# Antibody changes at a threonine-rich site on the lambda side tail fibre

A lone glutamate was the only charged residue in a site otherwise rich in threonine, serine and glycine. The site lay on side tail fibre-repeat-2 of bacteriophage lambda Stf, and the binder was an antibody Fv. All structures and binding effects described here were computed, and none was measured experimentally.

Target sequence: MALVLKDRVKESTTTTGTGTLTLVGAPTGFQTFSTAIGNGNTCYYAISSSGGAEWETGIGTVGSGTLARTTVLESSNSGSLVNFSAGSKDVFVTYPATKSMYDSAVYTGIDLSIIGGGAASTTTWGAYSINCGGAS

Starting design: VH: EVQLVQSGAEVKKPGESLKISCKGSGYTFTDFMIGWVRQMPGKGLEWMGIILPGNGKARYSPSFQGQVTISADKSITTAYLQWSSLKASDTAMYYCARLARGYGGNAYALWGQGTLVTVSS VL: DIVMTQTPLSSPVTLGQPASISCRSSQSDPDGYLAKELSWLQQRPGQPPRLLIYEASNRASGVPDRFSGSGAGTDFTLKISRVEAEDVGVYYCMQTLDLPWTFGGGTKVEIK

Backbone model:
Amino acid sequence: MALVLKDRVKESTTTTGTGTLTLVGAPTGFQTFSTAIGNGNTCYYAISSSGGAEWETGIGTVGSGTLARTTVLESSNSGSLVNFSAGSKDVFVTYPATKSMYDSAVYTGIDLSIIGGGAASTTTWGAYSINCGGAS
Amino acid sequence: EVQLVQSGAEVKKPGESLKISCKGSGYTFTDFMIGWVRQMPGKGLEWMGIILPGNGKARYSPSFQGQVTISADKSITTAYLQWSSLKASDTAMYYCARLARGYGGNAYALWGQGTLVTVSS
Amino acid sequence: DIVMTQTPLSSPVTLGQPASISCRSSQSDPDGYLAKELSWLQQRPGQPPRLLIYEASNRASGVPDRFSGSGAGTDFTLKISRVEAEDVGVYYCMQTLDLPWTFGGGTKVEIK
Repeated sequence: MALVLKDRVKESTTTTGTGTLTLVGAPTGFQTFSTAIGNGNTCYYAISSSGGAEWETGIGTVGSGTLARTTVLESSNSGSLVNFSAGSKDVFVTYPATKSMYDSAVYTGIDLSIIGGGAASTTTWGAYSINCGGAS
Repeated sequence: EVQLVQSGAEVKKPGESLKISCKGSGYTFTDFMIGWVRQMPGKGLEWMGIILPGNGKARYSPSFQGQVTISADKSITTAYLQWSSLKASDTAMYYCARLARGYGGNAYALWGQGTLVTVSS
Repeated sequence: DIVMTQTPLSSPVTLGQPASISCRSSQSDPDGYLAKELSWLQQRPGQPPRLLIYEASNRASGVPDRFSGSGAGTDFTLKISRVEAEDVGVYYCMQTLDLPWTFGGGTKVEIK
């Protein structure tokens, strides 16, 4: 089981409630979840109702023609599973903003006082190190 | 009244084509998937597939893939199950069913009355 | 494919006595998703199926409280606390977790 990121993955559903989505076909130019992500793997998903009032993003587990809503990240129900109404919904793979690496995350990982150009933080140069790839 | 009304019983010979229907009324047809279920005489229920009427796309059980065609005409709120060449083993009761509004998950709460198809020489 | 195995195959019951029907999935469910996608159907003689229980334990609208569903993981049970004459028929469990959706083999409840 792996978290898989893929572009142009989208299907439609009319599933109601808080349960697993039944995915019925990708539009022209898009891939199905089973093809792109693979059964048993996970992905970031987004669900949007046709009227836009009901929406959800999360981590989902792909099955054969299905998507289990494993972990909700954000939603129109305050971060809980949305009890989707009847009607058409788009379900697509996304990279949610809450998981993105952006300028703030990078700077939190690198303390610029290490470089010695930070003036007020000019302790010894050897007191800090820049670890651009260091996992620990 | 929310209901699914199926076409009447059919008596056919092997090799003939057939298209049976399931008309939904009393609700927005494109808001729900419709499934087809086979029940052979004296046997249990078998899931055949589902269709999303809004986009016309269907998913099939592997046992029925290539054996039947599931389609829908949303302008007359009707789903179809069809065979290009019937076999005697296609003799069965065929139900259409819709997922229910207001129930969690994927539960079939609305059922058609069934269409009996008899295929015999 | 997820195979749903029902037991017993036949359940002859004296009026007013309980009946219990078991349904087991062939696929492990460590995260507990199957319970959200497990339903029970009743088919009376000569009639289409009728939804009794959805999400393993919730009664559908109009279903008497003598019907109850329970279970988790891969093992689920439908109970009828006091069987009535109108309860004669075949009962099916159904999973809607993965396509193809599958039914159990059915359990015939009859009055002895």

Numbering ran sequentially along each chain, without an antibody numbering scheme. Each trial was built on and compared with the running best, initially the starting design.

## Trial 1: heavy-chain arginine 59 to leucine

Leucine at position 59 was predicted to impair binding severely. In CDR-H2, arginine had formed a salt bridge with target Glu11, hydrogen-bonded to the target Leu23 backbone and rested against target Val24. Leucine could supply neither polar interaction, which probably explained why the variant found no reliable pose. Arginine was retained.

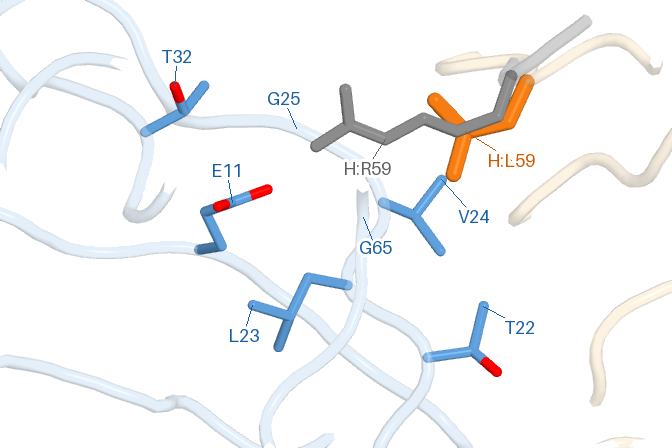
Heavy-chain arginine 59 (gray) to leucine (orange), with target residues including Glu11, Leu23 and Val24 in blue. Only one of the repeated predictions is pictured each time, with dashes for its possible hydrogen bonds; a bond that most other predictions lack is treated as absent in the text.

## Trial 2: light-chain leucine 99 to serine

The Ser99 variant was predicted to bind worse and was dropped. The CDR-L3 leucine had lain against target Thr22 and Gly65 while its backbone hydrogen-bonded to target Ser64. The variant's placement was uncertain, perhaps because serine offered too little nonpolar surface to seat the loop.

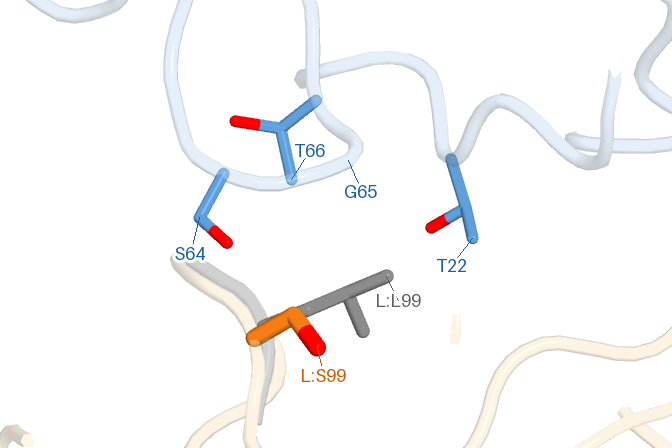
Light-chain leucine 99 to serine, near target Thr22, Ser64 and Gly65.

## Trial 3: heavy-chain glycine 105 to tyrosine

Tyrosine at position 105 left predicted binding about the same and was not adopted. The CDR-H3 glycine had grazed target Thr16 and Gly19, and the much larger tyrosine only brushed Thr16. Neighbouring heavy-chain Asn106 lost its hydrogen bond to target Thr15 without evident cost.

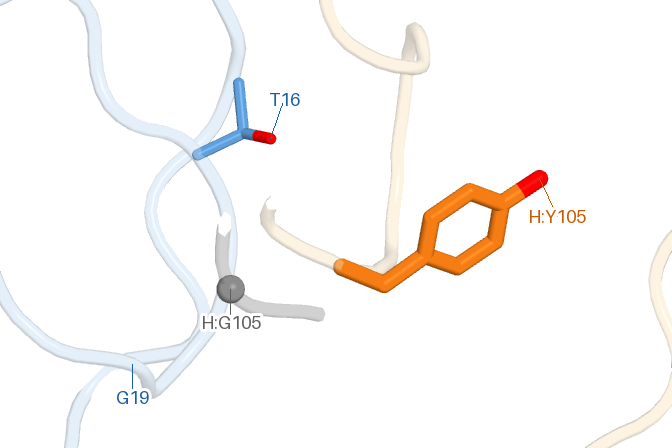
Heavy-chain glycine 105 to tyrosine, beside target Thr16 and Gly19.

## Trial 4: heavy-chain arginine 59 to histidine and tyrosine 103 to leucine; light-chain leucine 97 to glutamine

Together, these changes were predicted to impair binding greatly, and all were discarded. Heavy-chain Tyr103 had bonded to target Thr16 through its backbone, while light-chain Leu97 had scarcely reached the target. No dependable pose emerged. Histidine, short and mostly neutral, probably lost the salt bridge to target Glu11, although its effect was not isolated.

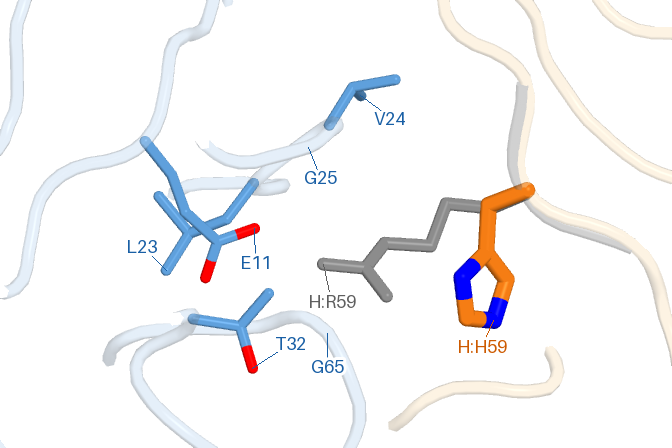
Heavy-chain arginine 59 to histidine, overlaid on the earlier design's pose near target Glu11 and Leu23.

## Trial 5: heavy-chain tyrosine 103 to glycine; light-chain glutamate 37 to aspartate and tryptophan 101 to phenylalanine

This combination was predicted to improve binding and became the running best. Heavy-chain Gly103 gave up the backbone bond to target Thr16. Light-chain Asp37 hydrogen-bonded to the side chain of target Thr20, whereas glutamate had leaned on that residue and bonded to its backbone. Light-chain Phe101 preserved the packing against target Thr22.

Elsewhere, light-chain Lys36 gained contact with target Gly19, and heavy-chain Asn106 lost bonds to target Thr15 and Thr22. Smaller side chains may have eased the fit, but no single change could be credited.

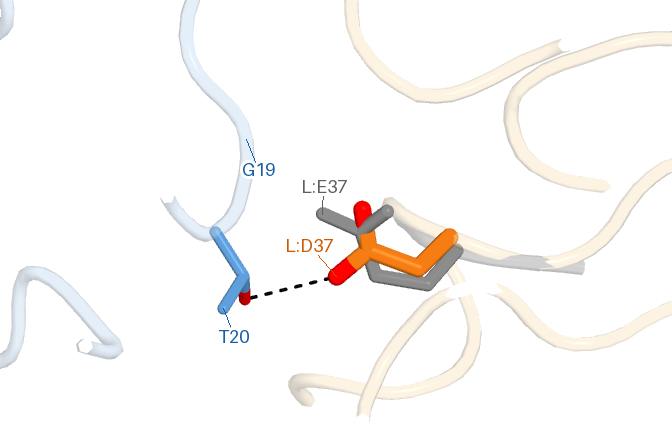
Light-chain glutamate 37 to aspartate, beside target Gly19 and Thr20.

## Trial 6: heavy-chain arginine 59 to methionine and glycine 104 to serine; light-chain phenylalanine 101 to histidine

The resulting design was predicted to bind far worse and was set aside. It could not be placed reliably. Methionine removed the charge facing target Glu11, histidine put a more polar ring by target Thr22, and serine replaced a glycine that skimmed target Thr16. The lost charge was a plausible but unisolated cause.

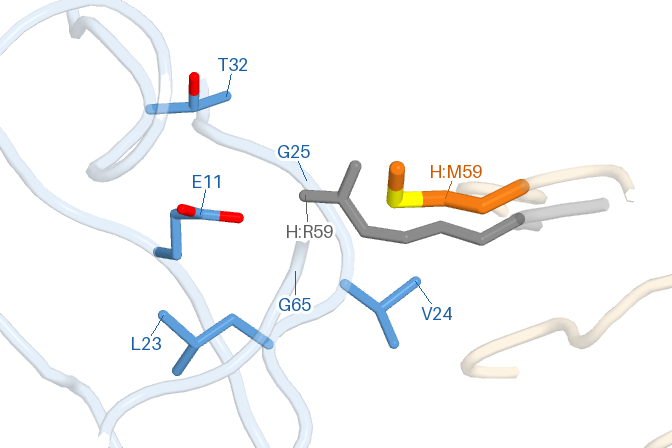
Heavy-chain arginine 59 to methionine, near target Glu11 and Leu23.

## Trial 7: heavy-chain lysine 57 to phenylalanine, glycine 104 to glutamine and asparagine 106 to leucine

These three changes were predicted to impair binding sharply and were not kept. Heavy-chain Lys57 and Asn106 had hydrogen-bonded to the backbones of target Ala26 and Thr20, respectively. Their nonpolar replacements could not do so, and glutamine added bulk near target Thr16. Any of these might have explained the lack of a convincing pose.

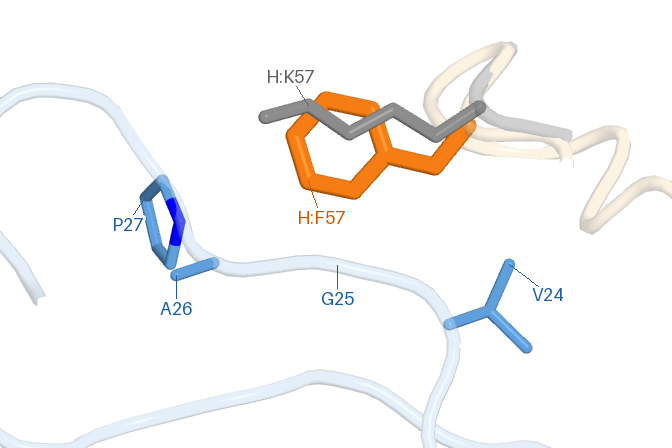
Heavy-chain lysine 57 to phenylalanine, near target Gly25 and Ala26.

## Trial 8: light-chain lysine 36 to arginine

With arginine at position 36, the design was predicted to bind about as well, so lysine stayed. This CDR-L1 position traded target Gly19 for Leu81, while light-chain Asp37 took up the Gly19 contact. Light-chain Leu99 lost a backbone bond to target Ser64.

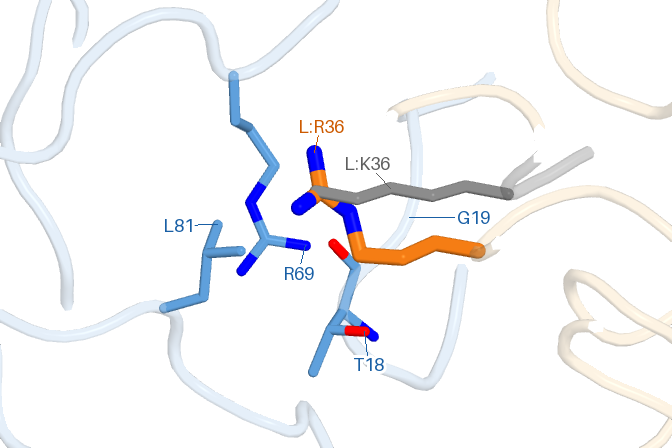
Light-chain lysine 36 to arginine, with target Gly19 and Leu81.

## Trial 9: heavy-chain leucine 52 to asparagine

Asparagine at position 52 made little predicted difference and was not carried forward. The CDR-H2 leucine had covered target Ser12, Thr13, Thr14 and Val24. Asparagine kept only Val24 but added a hydrogen bond to its backbone, possibly offsetting the lost packing.

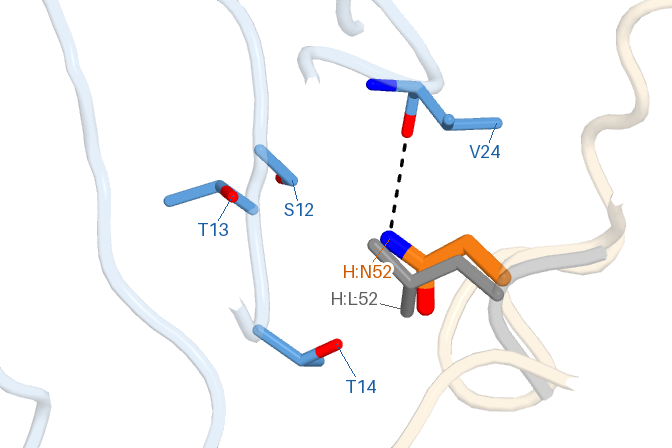
Heavy-chain leucine 52 to asparagine, with target Ser12, Thr13, Thr14 and Val24.

## Trial 10: heavy-chain aspartate 31 to asparagine and arginine 59 to lysine; light-chain aspartate 98 to tyrosine

This variant was predicted to bind much worse and was rejected. Heavy-chain Asp31 had contacted target Ala86 and Gly87, and light-chain Asp98 had hydrogen-bonded to target Thr66. The new pose was unresolved. Lysine kept the positive charge but perhaps could not span target Glu11 and Leu23 like arginine, although the accompanying changes could also have been responsible.

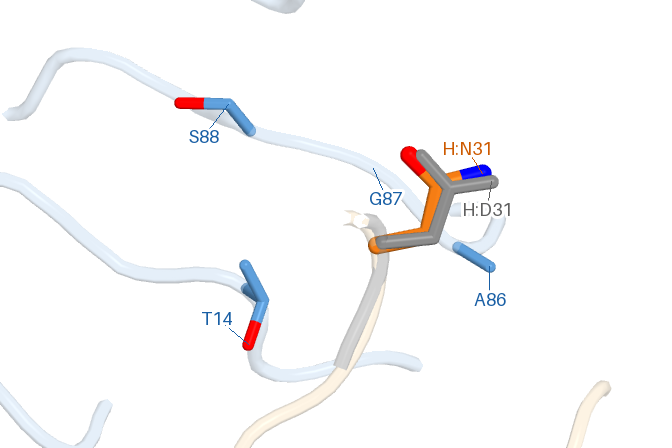
Heavy-chain aspartate 31 to asparagine, near target Ala86 and Gly87.

## Trial 11: light-chain aspartate 98 to glutamine

Predicted binding was essentially unchanged by glutamine at position 98, and aspartate remained. The hydrogen bond to target Thr66 gave way to glancing contacts, and light-chain Leu99 lost its packing against target Thr22. Neither interaction appeared essential.

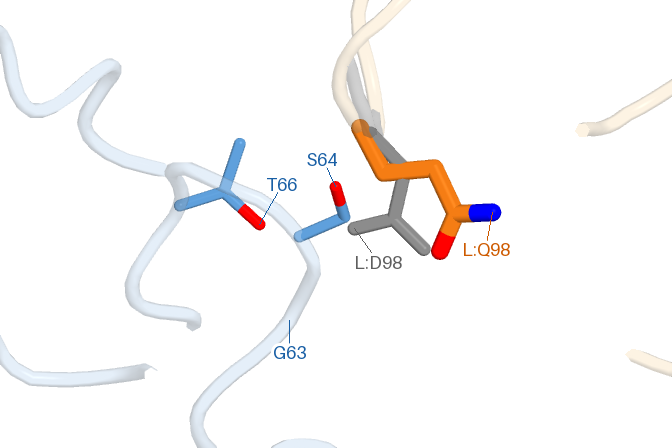
Light-chain aspartate 98 to glutamine, beside target Ser64 and Thr66.

## Trial 12: heavy-chain asparagine 106 to tyrosine

Tyrosine at position 106 was predicted to impair binding severely and was discarded. The CDR-H3 asparagine had hydrogen-bonded to the target Thr20 backbone. No trustworthy pose was found with tyrosine, suggesting that the position lacked room for its ring.

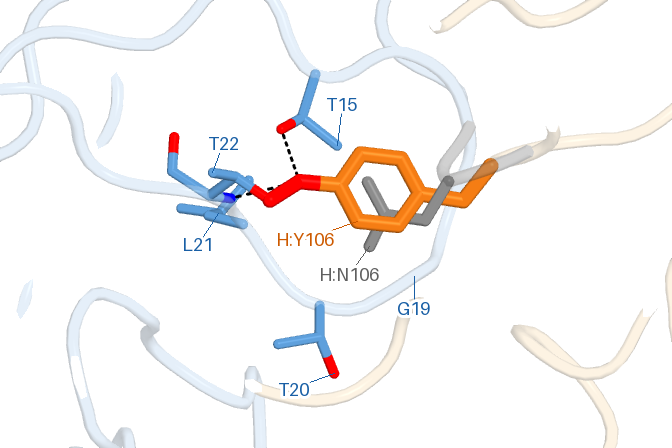
Heavy-chain asparagine 106 to tyrosine, near target Thr15, Thr20 and Thr22.

## Trial 13: heavy-chain arginine 101 to glycine

The Gly101 design was predicted to bind better and became the running best. Arginine had only grazed target Thr16, whereas the glycine backbone hydrogen-bonded to it. Heavy-chain Ala100 settled against the same threonine and light-chain Asp37 against target Gly19, although CDR-L3 lost backbone bonds to target Ser64 and Thr66. Glycine's flexibility may have let CDR-H3 approach more closely.

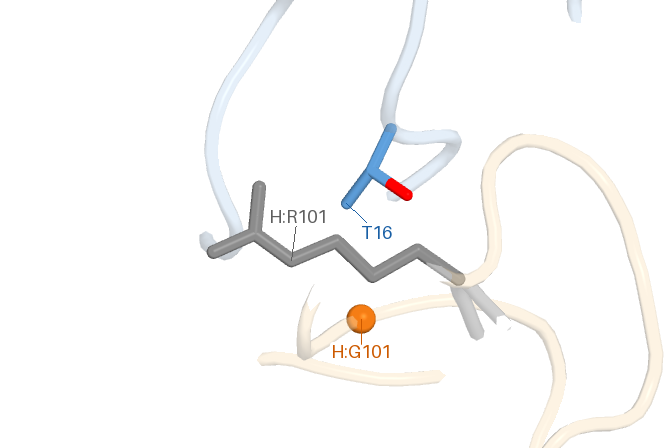
Heavy-chain arginine 101 to glycine, beside target Thr16.

## Trial 14: heavy-chain alanine 100 to tyrosine

The Tyr100 variant was predicted to bind similarly and was not kept. A backbone hydrogen bond replaced alanine's packing against target Thr16, so the ring itself added no steady contact. Heavy-chain Asn106 regained its bond to target Thr15, while light-chain Leu99 lost contact with target Thr22.

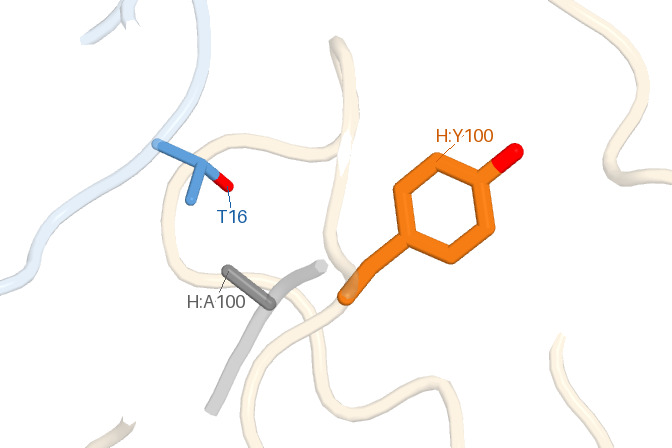
Heavy-chain alanine 100 to tyrosine, beside target Thr16.

## Trial 15: heavy-chain asparagine 106 to serine; light-chain tyrosine 33 to asparagine and phenylalanine 101 to leucine

These changes had little net effect on predicted binding, and the running best stood. Serine lost the bond to the target Thr20 backbone, and the light-chain replacements gave up contacts with target Ala68, Thr70 and Thr22. Packing against target Thr16 and Gly19 also lapsed. New contacts from light-chain Pro30, Leu97 and Asp98 may have compensated, but did not fully explain this tolerance.

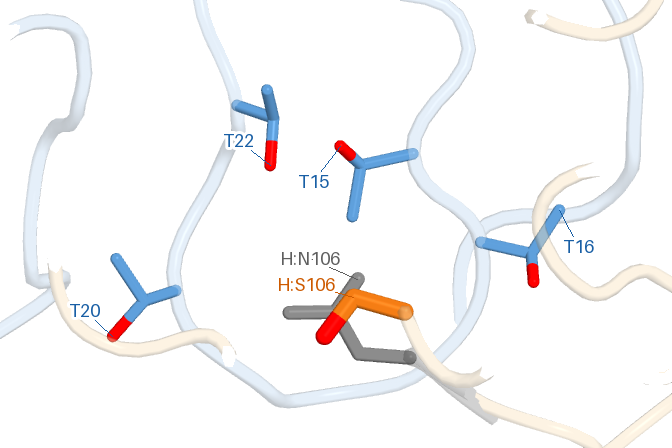
Heavy-chain asparagine 106 to serine, near target Thr15, Thr16 and Thr20.

## Trial 16: heavy-chain leucine 99 to glutamate

Glutamate at position 99 was predicted to improve binding and entered the running best. The CDR-H3 leucine had hardly reached target Thr22, whereas glutamate lay against target Thr14 and hydrogen-bonded to it. The backbones of heavy-chain Ala100, Gly103 and Gly104 gained bonds to target Thr16, though some packing against target Thr16 and Gly19 was lost. A carboxylate probably suited this hydroxyl-rich surface and helped position the loop.

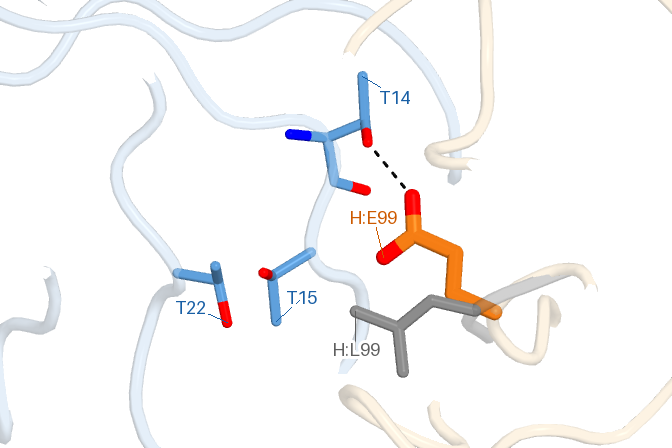
Heavy-chain leucine 99 to glutamate, with target Thr14, Thr15 and Thr22.

## Trial 17: heavy-chain lysine 57 to tyrosine

Tyrosine at position 57 was predicted to leave binding about level, so lysine was retained. The ring kept contact with target Gly25 and added target Val24, perhaps balancing the lost hydrogen bond to the target Ala26 backbone.

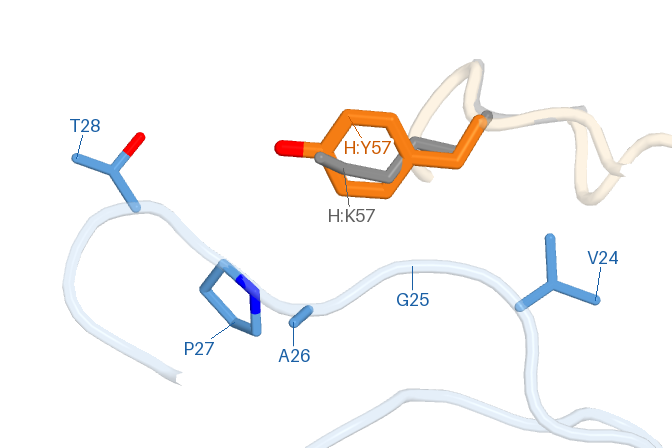
Heavy-chain lysine 57 to tyrosine, near target Val24, Gly25 and Ala26.

## The final design and what the predictions favored

The overall best design came from trial 16 and was predicted to bind far better than the start, with a confidently modelled interface. It carried heavy-chain Glu99, Gly101 and Gly103, and light-chain Asp37 and Phe101.

Final design: VH: EVQLVQSGAEVKKPGESLKISCKGSGYTFTDFMIGWVRQMPGKGLEWMGIILPGNGKARYSPSFQGQVTISADKSITTAYLQWSSLKASDTAMYYCAREAGGGGGNAYALWGQGTLVTVSS VL: DIVMTQTPLSSPVTLGQPASISCRSSQSDPDGYLAKDLSWLQQRPGQPPRLLIYEASNRASGVPDRFSGSGAGTDFTLKISRVEAEDVGVYYCMQTLDLPFTFGGGTKVEIK

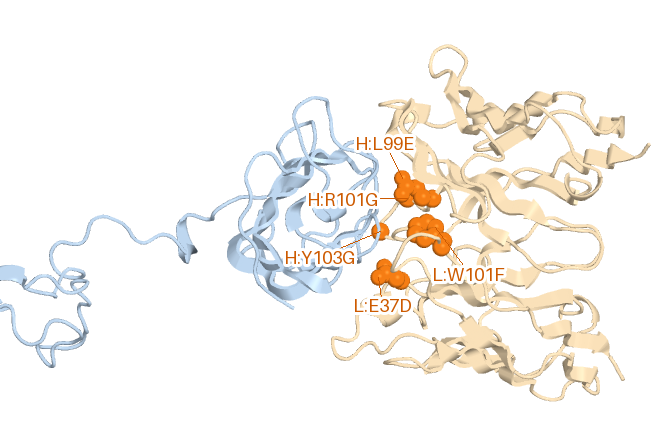
The final complex, with the target pale blue, the binder pale orange and side chains differing from the start as orange spheres.

The predictions favored arginine at heavy-chain position 59, bridging target Glu11 and the Leu23 backbone, and a nonpolar leucine at light-chain position 99, beside target Ser64 and Gly65. In CDR-H3, they favored a carboxylate at heavy-chain position 99 for target Thr14, followed by a glycine-rich stretch offering its backbone to target Thr16. Heavy-chain position 106 appeared to suit a small polar residue near target Thr15, Thr20 and Thr22. Light-chain Asp37 and Phe101 and heavy-chain Gly103 were supported only as a group.

Added aromatic bulk at heavy-chain positions 57, 100 and 105 brought no predicted gain. The predictions argued against replacing heavy-chain Arg59, putting a bulky ring at heavy-chain position 106, or shrinking light-chain Leu99 to serine.